The target, a DUF4873 domain-containing protein, had the sequence: MTHFTDDADGHDHDEPDGYRGPAHVVVGQRPPVIVDVELSGNFEPISGRFVWRGRVRELTHALGEDAAPVGTDLTITTSEGSGTARVSGLDLWGSHMVDGLTRPPFPVMEDTEGLL

The starting design, a 92-residue minibinder, had the sequence: SDEERVRNFYKAVVAAVERLYNAIKAIVGNRDPAFLRYLRSLVDDGKDKMKDVVNAGDGDTAEQKMRRILDLASQLATYLIQQLAQWLAANN

The two are predicted to dock like this:
């Protein structure tokens, strides 16, 4: 077996402190859409908090061009959890870049538990 | 053959983009793994787009395909450099 473990649920969440795979994304009052996301984060030593960000693919195709301008909050729900992020822009390939606002929609180790 | 020329051009362009990514990785080091994963994702998307050009059955000539590959790689390289510059300004 390689160092990437197959998930019996079929979701791609074997990266430490991240998630790559399908997610339900909600923008305001619009219906949920299923799109691929690539989310990751790390502890920031200065702040002492887990900071996460990512890319949300094909959101323009799913919702239209003006559905998620910069500053829009998205609710992202994966098989591992739910979290809110804010759109910070479009990347080169047209995916929405997002910065996490809440705990991420994937498991992370709590820093206080790791210190005990 | 023209197909071979396009494949060889694609391989050379991908190698150049990978070298740029590795240079950025060396600068960032272990300071921001999420940033490097983000840039890796952009590079991989770009490689897939260029590979789609190589494999397209749309009647483009070899020269047209090579121009499209170069255009994609140029956009990607410019973006990666801009992302590094922004990262350096924020992180020194």
């Amino acid at each position: 077996m390689t160092h990437f473990t197959d998930d019996a649920d079929g979701h791609d969440h074997d990266e430490p402190d991240g998630y790559r795979g399908p997610a339900h994304v909600v923008v305001g009052q619009r219906p949920p859409v299923i799109v691929d996301v690539e989310l990751s984060g790390n502890f920031e030593p200065i702040s002492g908090r887990f900071v996460w960000r990512g890319r949300v693919r094909e959101l323009t195709h799913a919702l239209g061009e003006d559905a998620a301008p910069v500053g829009t909050d998205l609710t992202i729900t994966t098989s591992e959890g739910s979290g809110t992020a804010r759109v910070s822009g479009l990347d080169l390939w047209g995916s929405h870049m997002v910065d996490g606002l809440t705990r991420p929609p994937f498991p992370v180790m709590e820093d206080t538990e790791g210190l005990l | 053959s023209d197909e071979e020329r396009v494949r060889n051009f694609y391989k050379a362009v991908v190698a150049a983009v990978e070298r740029l990514y590795n240079a950025i990785k060396a600068i960032v080091g272990n300071r921001d793994p999420a940033f490097l994963r983000y840039l890796r994702s952009l590079v991989d998307d770009g490689k897939d787009k260029m590979k789609d050009v190589v494999n397209a059955g749309d009647g483009d000539t070899a020269e047209q395909k090579m121009r499209r590959i170069l255009d994609l790689a140029s956009q990607l390289a410019t973006y990666l450099i801009q992302q590094l510059a922004q990262w350096l300004a924020a992180n020194n």

The site lay across the target's β-strands, which presented charged residues such as Glu38, Arg53, Arg55 and Asp99, and took in Arg57 and the hydrophobic pair Leu92 and Trp93 in loops. Helix 2 of the binder met both strands and loops, while helix 3 rested against target residues 91 to 93. All structures and outcomes here were computed, with variants judged by their predicted interfaces rather than by measured affinity. Every mutation was made in the binder, on the current lead, which was initially the starting design.

## Variant 1: positions 45 and 79

Asp45 to Ser in helix 2 was combined with Tyr79 to Arg in helix 3. The aspartate had formed salt bridges with target Arg55 and Arg57 and touched Trp93; the tyrosine had rested on target Asp91 and Leu92. A large loss was predicted, and the binder could not be placed reliably. Removing the arginines' counter-charge was a plausible cause, though either mutation could have contributed.

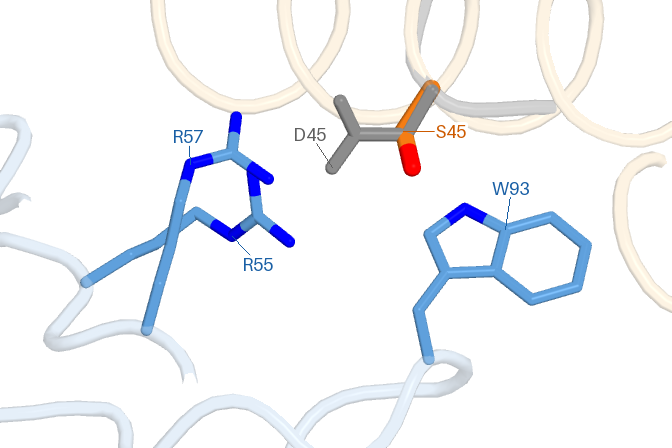
Asp45 to Ser, overlaid on the earlier pose, with the old side chain gray, the new one orange and target Arg55, Arg57 and Trp93 blue. Here and below, any dashes link polar atoms that lie close in one sampled model; only those that persist from model to model count as bonds in the text.

## Variant 2: positions 34 and 46

Ala34 to Ser and Gly46 to Ile altered helix 2, where the alanine had no stable partner and the glycine grazed target Trp93. The pair was predicted to be severely damaging. No dependable complex emerged, although a branched isoleucine might have crowded the tryptophan.

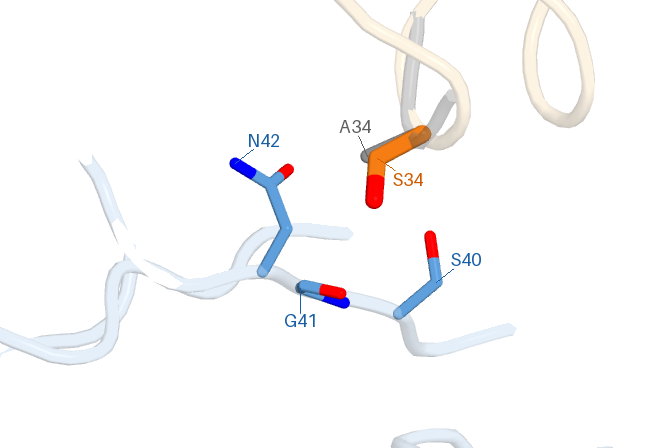
Ala34 to Ser, overlaid on the earlier pose, near target Ser40, Gly41 and Asn42.

## Variant 3: positions 38 and 41

Tyr38 to Lys replaced a helix 2 ring lying against target Arg55 and Met97, and Ser41 to Lys replaced a hydrogen-bond partner of target Glu38 and Arg55. The predicted loss was large, leaving the binding mode uncertain. Two added positive charges may have been repelled by the target's arginines.

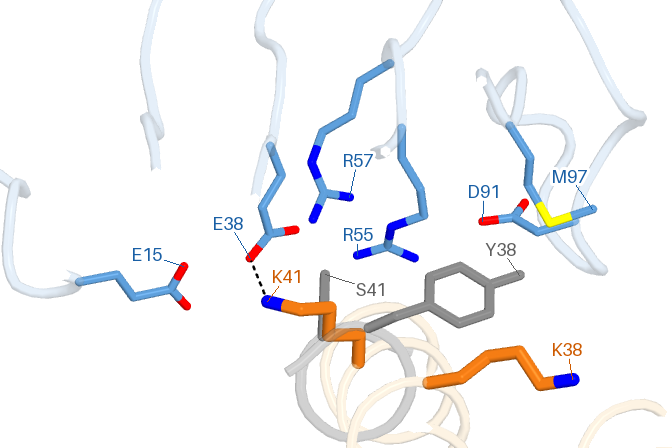
Tyr38 to Lys and Ser41 to Lys, with target Glu38, Arg55, Arg57 and Met97.

## Variant 4: positions 7 and 38

Arg7 to Lys, outside the interface in helix 1, accompanied Tyr38 to Arg, at the contact with target Arg55 and Met97. This gave a predicted gain, and the variant became the current lead. Arg38 now lay against target Arg53, while Lys7 had no steady partner, making position 38 the likelier source. Flat guanidinium groups can stack despite their like charges, which may have helped.

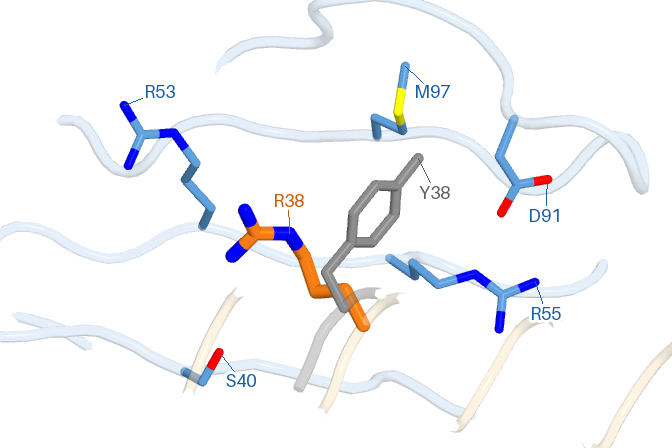
Tyr38 to Arg, with target Arg53, Arg55 and Met97.

## Variant 5: positions 38 and 45

Arg38 to Lys changed the residue touching target Arg53, and Asp45 to Gln neutralised the partner of target Arg55 and Arg57. Together they were predicted to be highly damaging, and no trustworthy arrangement was found. Glutamine cannot form salt bridges and lysine lacks arginine's flat tip, so either could have been responsible.

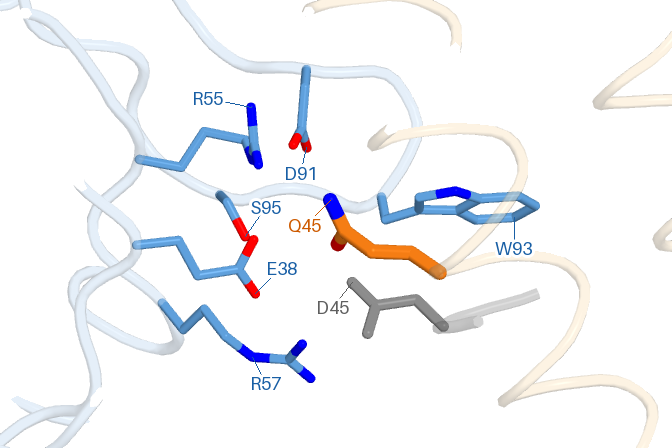
Asp45 to Gln, with target Arg55, Arg57 and Trp93.

## Variant 6: positions 34 and 60

Ala34 to Leu enlarged a residue that by now brushed target Ser40 and Asn42, while Asp60 to Leu altered a loop position without lasting contacts. The combination was predicted to be advantageous, and both mutations were carried forward. Leu34 settled against target Ser40, Gly41, Asn42, Val51 and Arg53, whereas Leu60 stayed unengaged. The binder shifted, bringing its Arg38 onto target Met97 and its Leu42 onto target Arg55. Fuller coverage of the strands probably explained the gain.

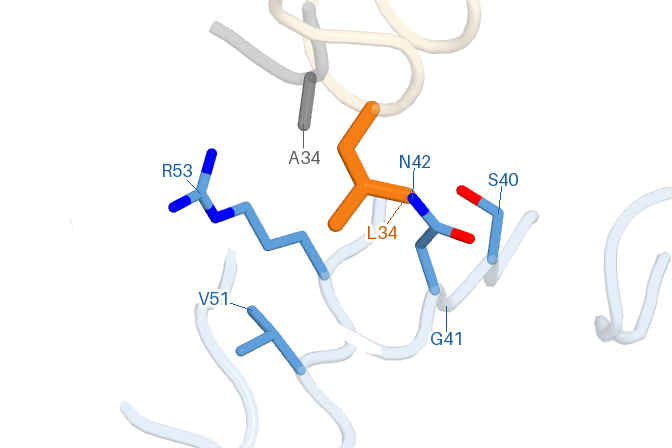
Ala34 to Leu, with target Ser40, Gly41, Asn42, Val51 and Arg53.

## Variant 7: positions 22 and 55

Asn22 to Asp in helix 1 and Asn55 to Leu in helix 2 involved residues with no persistent target contact. They were predicted to be tolerated, leaving the current lead in place. Neither new residue engaged the target. Binder Ser41 lost its hydrogen bond to target Arg57, suggesting that this bond was dispensable.

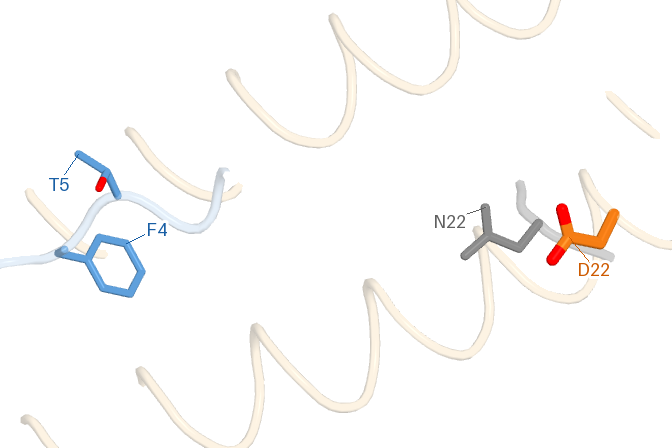
Asn22 to Asp, with target Phe4 and Thr5.

## Variant 8: positions 11 and 74

Lys11 to Arg in helix 1 and Ser74 to Thr in helix 3 were conservative mutations outside the interface. The prediction was essentially unchanged, and neither was retained. Both positions stayed unengaged, but the binder moved: its Arg37 gained a hydrogen bond to the backbone of target Gly41, and its Ser41 lost one to target Arg57.

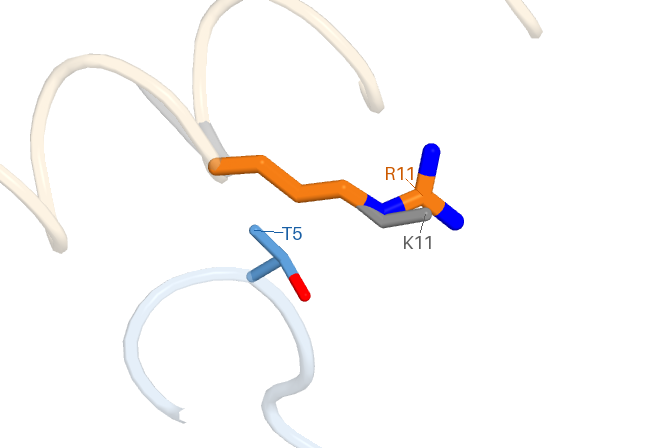
Lys11 to Arg, with the old binder overlaid on the new pose and target Thr5 shown.

## Variant 9: positions 18 and 75

Glu18 to Asp shortened a non-contacting residue in helix 1, and Gln75 to Arg replaced a helix 3 residue touching target Leu92. A predicted gain made this the current lead. Arg75 kept that contact, Asp18 made none, and the repositioned binder formed a salt bridge from its Arg38 to target Asp99. The benefit may therefore have been indirect; the mutated residues' own contacts did not explain it.

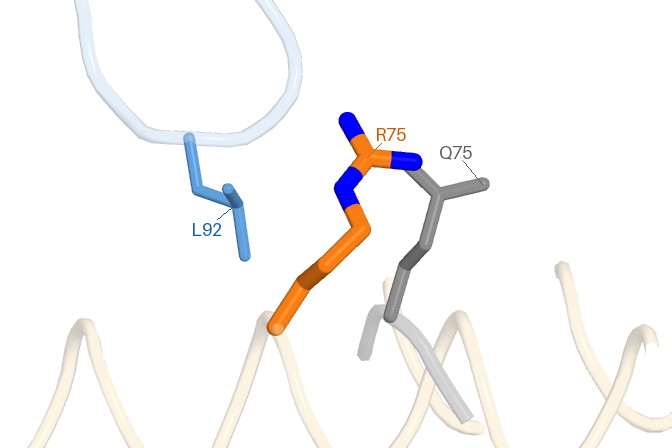
Gln75 to Arg, with target Leu92.

## Variant 10: positions 34 and 38

Leu34 to Glu was paired with Arg38 to Phe. The leucine had covered the patch around target Val51; the arginine had contacted target Gly54, Arg55, Met97 and Asp99. A large predicted loss followed. Glu34 formed a salt bridge with target Arg53, and Phe38 still touched Arg55 and Met97, but these apparently could not replace the leucine's packing and the bridge to Asp99.

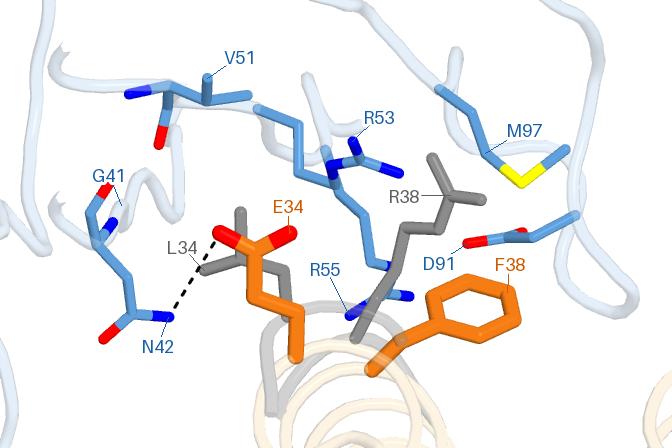
Leu34 to Glu and Arg38 to Phe, with target Val51, Arg53, Arg55 and Met97.

## Variant 11: positions 34 and 42

Leu34 to Phe, on the same patch, came with Leu42 to Pro, at a contact with target Arg55, Asp91 and Trp93. This variant was predicted to be strongly damaging. Phe34 touched only target Gly41, Val51 and Arg53, and Pro42 kept just a backbone hydrogen bond to Trp93. Besides removing packing, proline may have distorted helix 2.

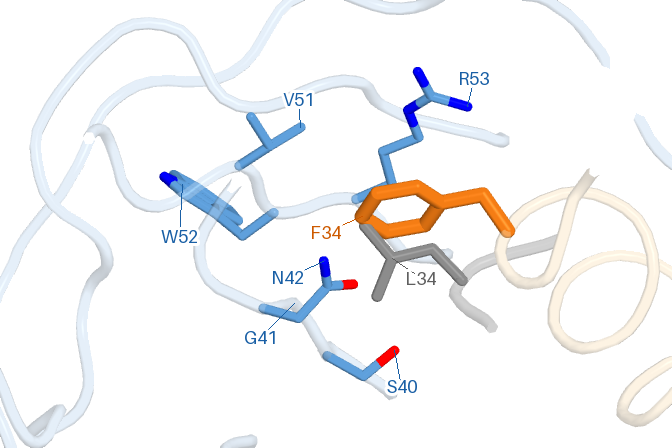
Leu34 to Phe, with target Gly41, Val51 and Arg53.

## Variant 12: positions 32 and 41

Asp32 to Glu lengthened a loop residue that skimmed target Arg53, and Ser41 to Ile replaced a residue hydrogen-bonded to target Glu38, Arg55 and Arg57. The result was a large predicted loss. Glu32 had no stable contact, Ile41 scarcely reached the serine's partners, and binder Leu34 lost much of its packing. A bulky nonpolar group in this polar spot probably displaced the helix.

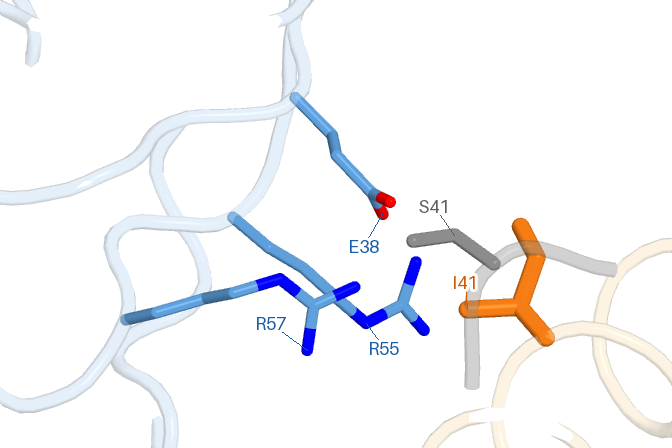
Ser41 to Ile, with target Glu38, Arg55 and Arg57.

## Variant 13: positions 34 and 49

Leu34 to Phe, beside target Val51, was combined with Lys49 to Glu, where helix 2 touched target Trp93. The predicted loss was substantial. Phe34 kept the leucine's partners and added target Trp52, and Glu49 still touched Trp93. However, binder Arg38 lost target Arg55 and Asp99, and binder Ser41 lost a backbone hydrogen bond to Arg55. The larger ring or the reversed charge may have disturbed this network.

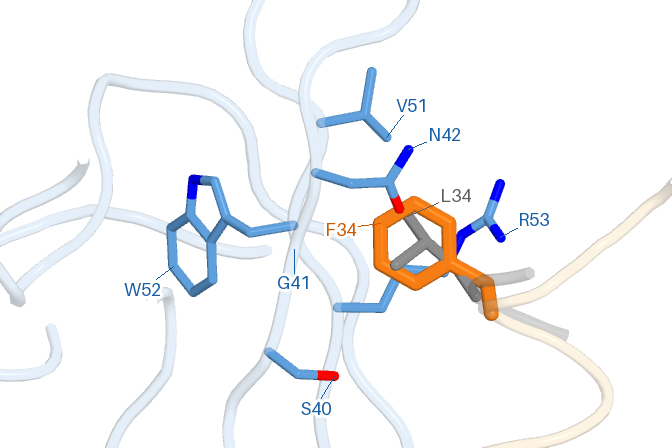
Leu34 to Phe, with target Asn42, Val51, Trp52 and Arg53.

## Variant 14: positions 41 and 79

Ser41 to Lys changed the partner of target Glu38, Arg55 and Arg57, while Tyr79 to Phe removed a hydroxyl from the ring on target Asp91 and Leu92. These were predicted to be very damaging. Phe79 kept both contacts, but Lys41 merely rested on Glu38, and binder Arg38 and Leu42 lost target Arg55. The lysine thus seemed the likelier cause.

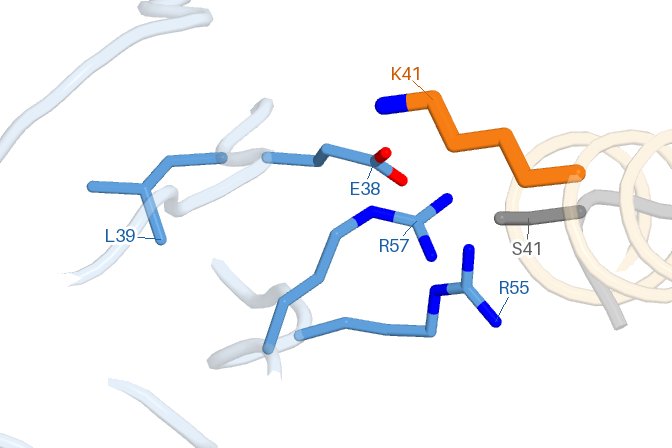
Ser41 to Lys, with target Glu38, Arg55 and Arg57.

## Variant 15: positions 42 and 79

Leu42 to Lys, against target Arg55, Asp91 and Trp93, was tested with Tyr79 to Phe, against target Asp91 and Leu92. Modelling predicted a large loss and yielded no reliable complex. Burying a positive charge beside Arg55 was probably costly, although the lysine was not tested alone.

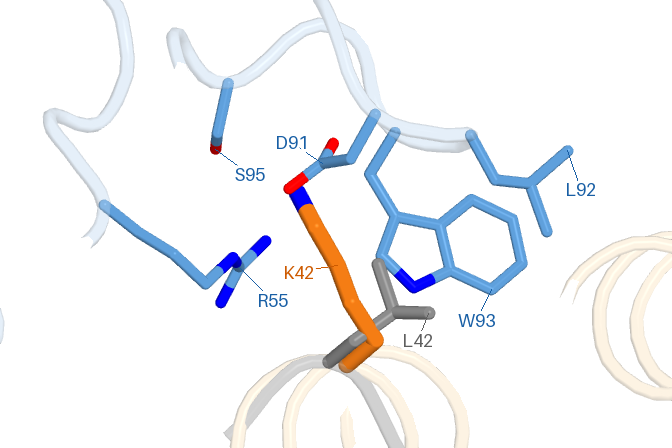
Leu42 to Lys, overlaid on the earlier pose, with target Arg55, Asp91 and Trp93.

## Variant 16: positions 34 and 48

Leu34 to Gln put a polar group on the patch around target Val51, and Asp48 to Lys reversed a non-contacting charge in helix 2. The pair brought a large predicted loss. Gln34 made only a hydrogen bond to target Asn42, Lys48 stayed unengaged, and binder Arg38 lost target Arg55, Met97 and Asp99 as the complex shifted. The leucine may have helped to hold that arginine in position.

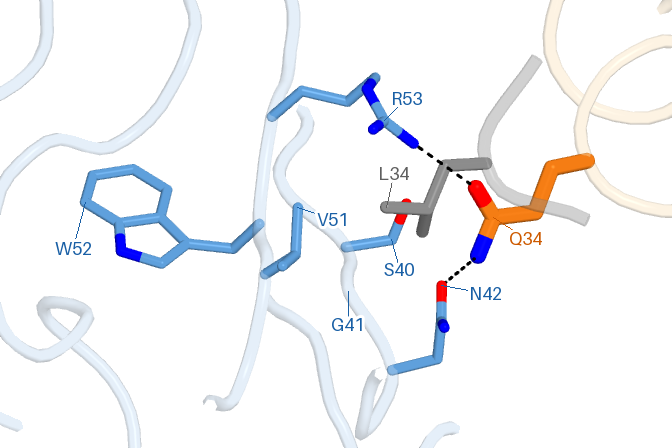
Leu34 to Gln, with target Asn42, Val51 and Arg53.

## The resulting design

Variant 9 was the best overall, a large predicted gain over the start with a confidently modelled interface. It carried Arg7 to Lys, Glu18 to Asp, Ala34 to Leu, Tyr38 to Arg, Asp60 to Leu and Gln75 to Arg.

Its sequence was: SDEERVKNFYKAVVAAVDRLYNAIKAIVGNRDPLFLRRLRSLVDDGKDKMKDVVNAGDGLTAEQKMRRILDLASRLATYLIQQLAQWLAANN

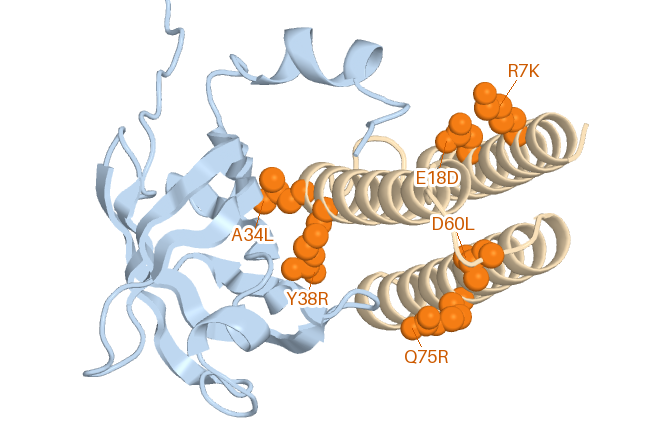
The final complex, with the target pale blue, the binder pale orange and side chains differing from the start as orange spheres.

Because mutations came in pairs, preferences at single positions remained inferences. Along binder helix 2, the predictions favoured a medium-sized aliphatic residue, leucine, at 34 on the target's strands, and arginine at 38 reaching target Met97 and Asp99. They also favoured a small hydrogen-bonding serine at 41 beside target Glu38 and Arg55, a hydrophobic leucine at 42 against target Trp93, and an acidic residue at 45 facing target Arg55 and Arg57. Binder Lys49, Leu72, Arg75, Leu76 and Tyr79 supplied packing around target Leu92 and Trp93.

The predictions disfavoured variants with polar or aromatic residues at 34, lysine or phenylalanine at 38, bulk at 41 or 46, lysine or proline at 42, or a neutral residue at 45. Overall, they favoured filling the patch beneath position 34 while preserving the polar network around target Arg55.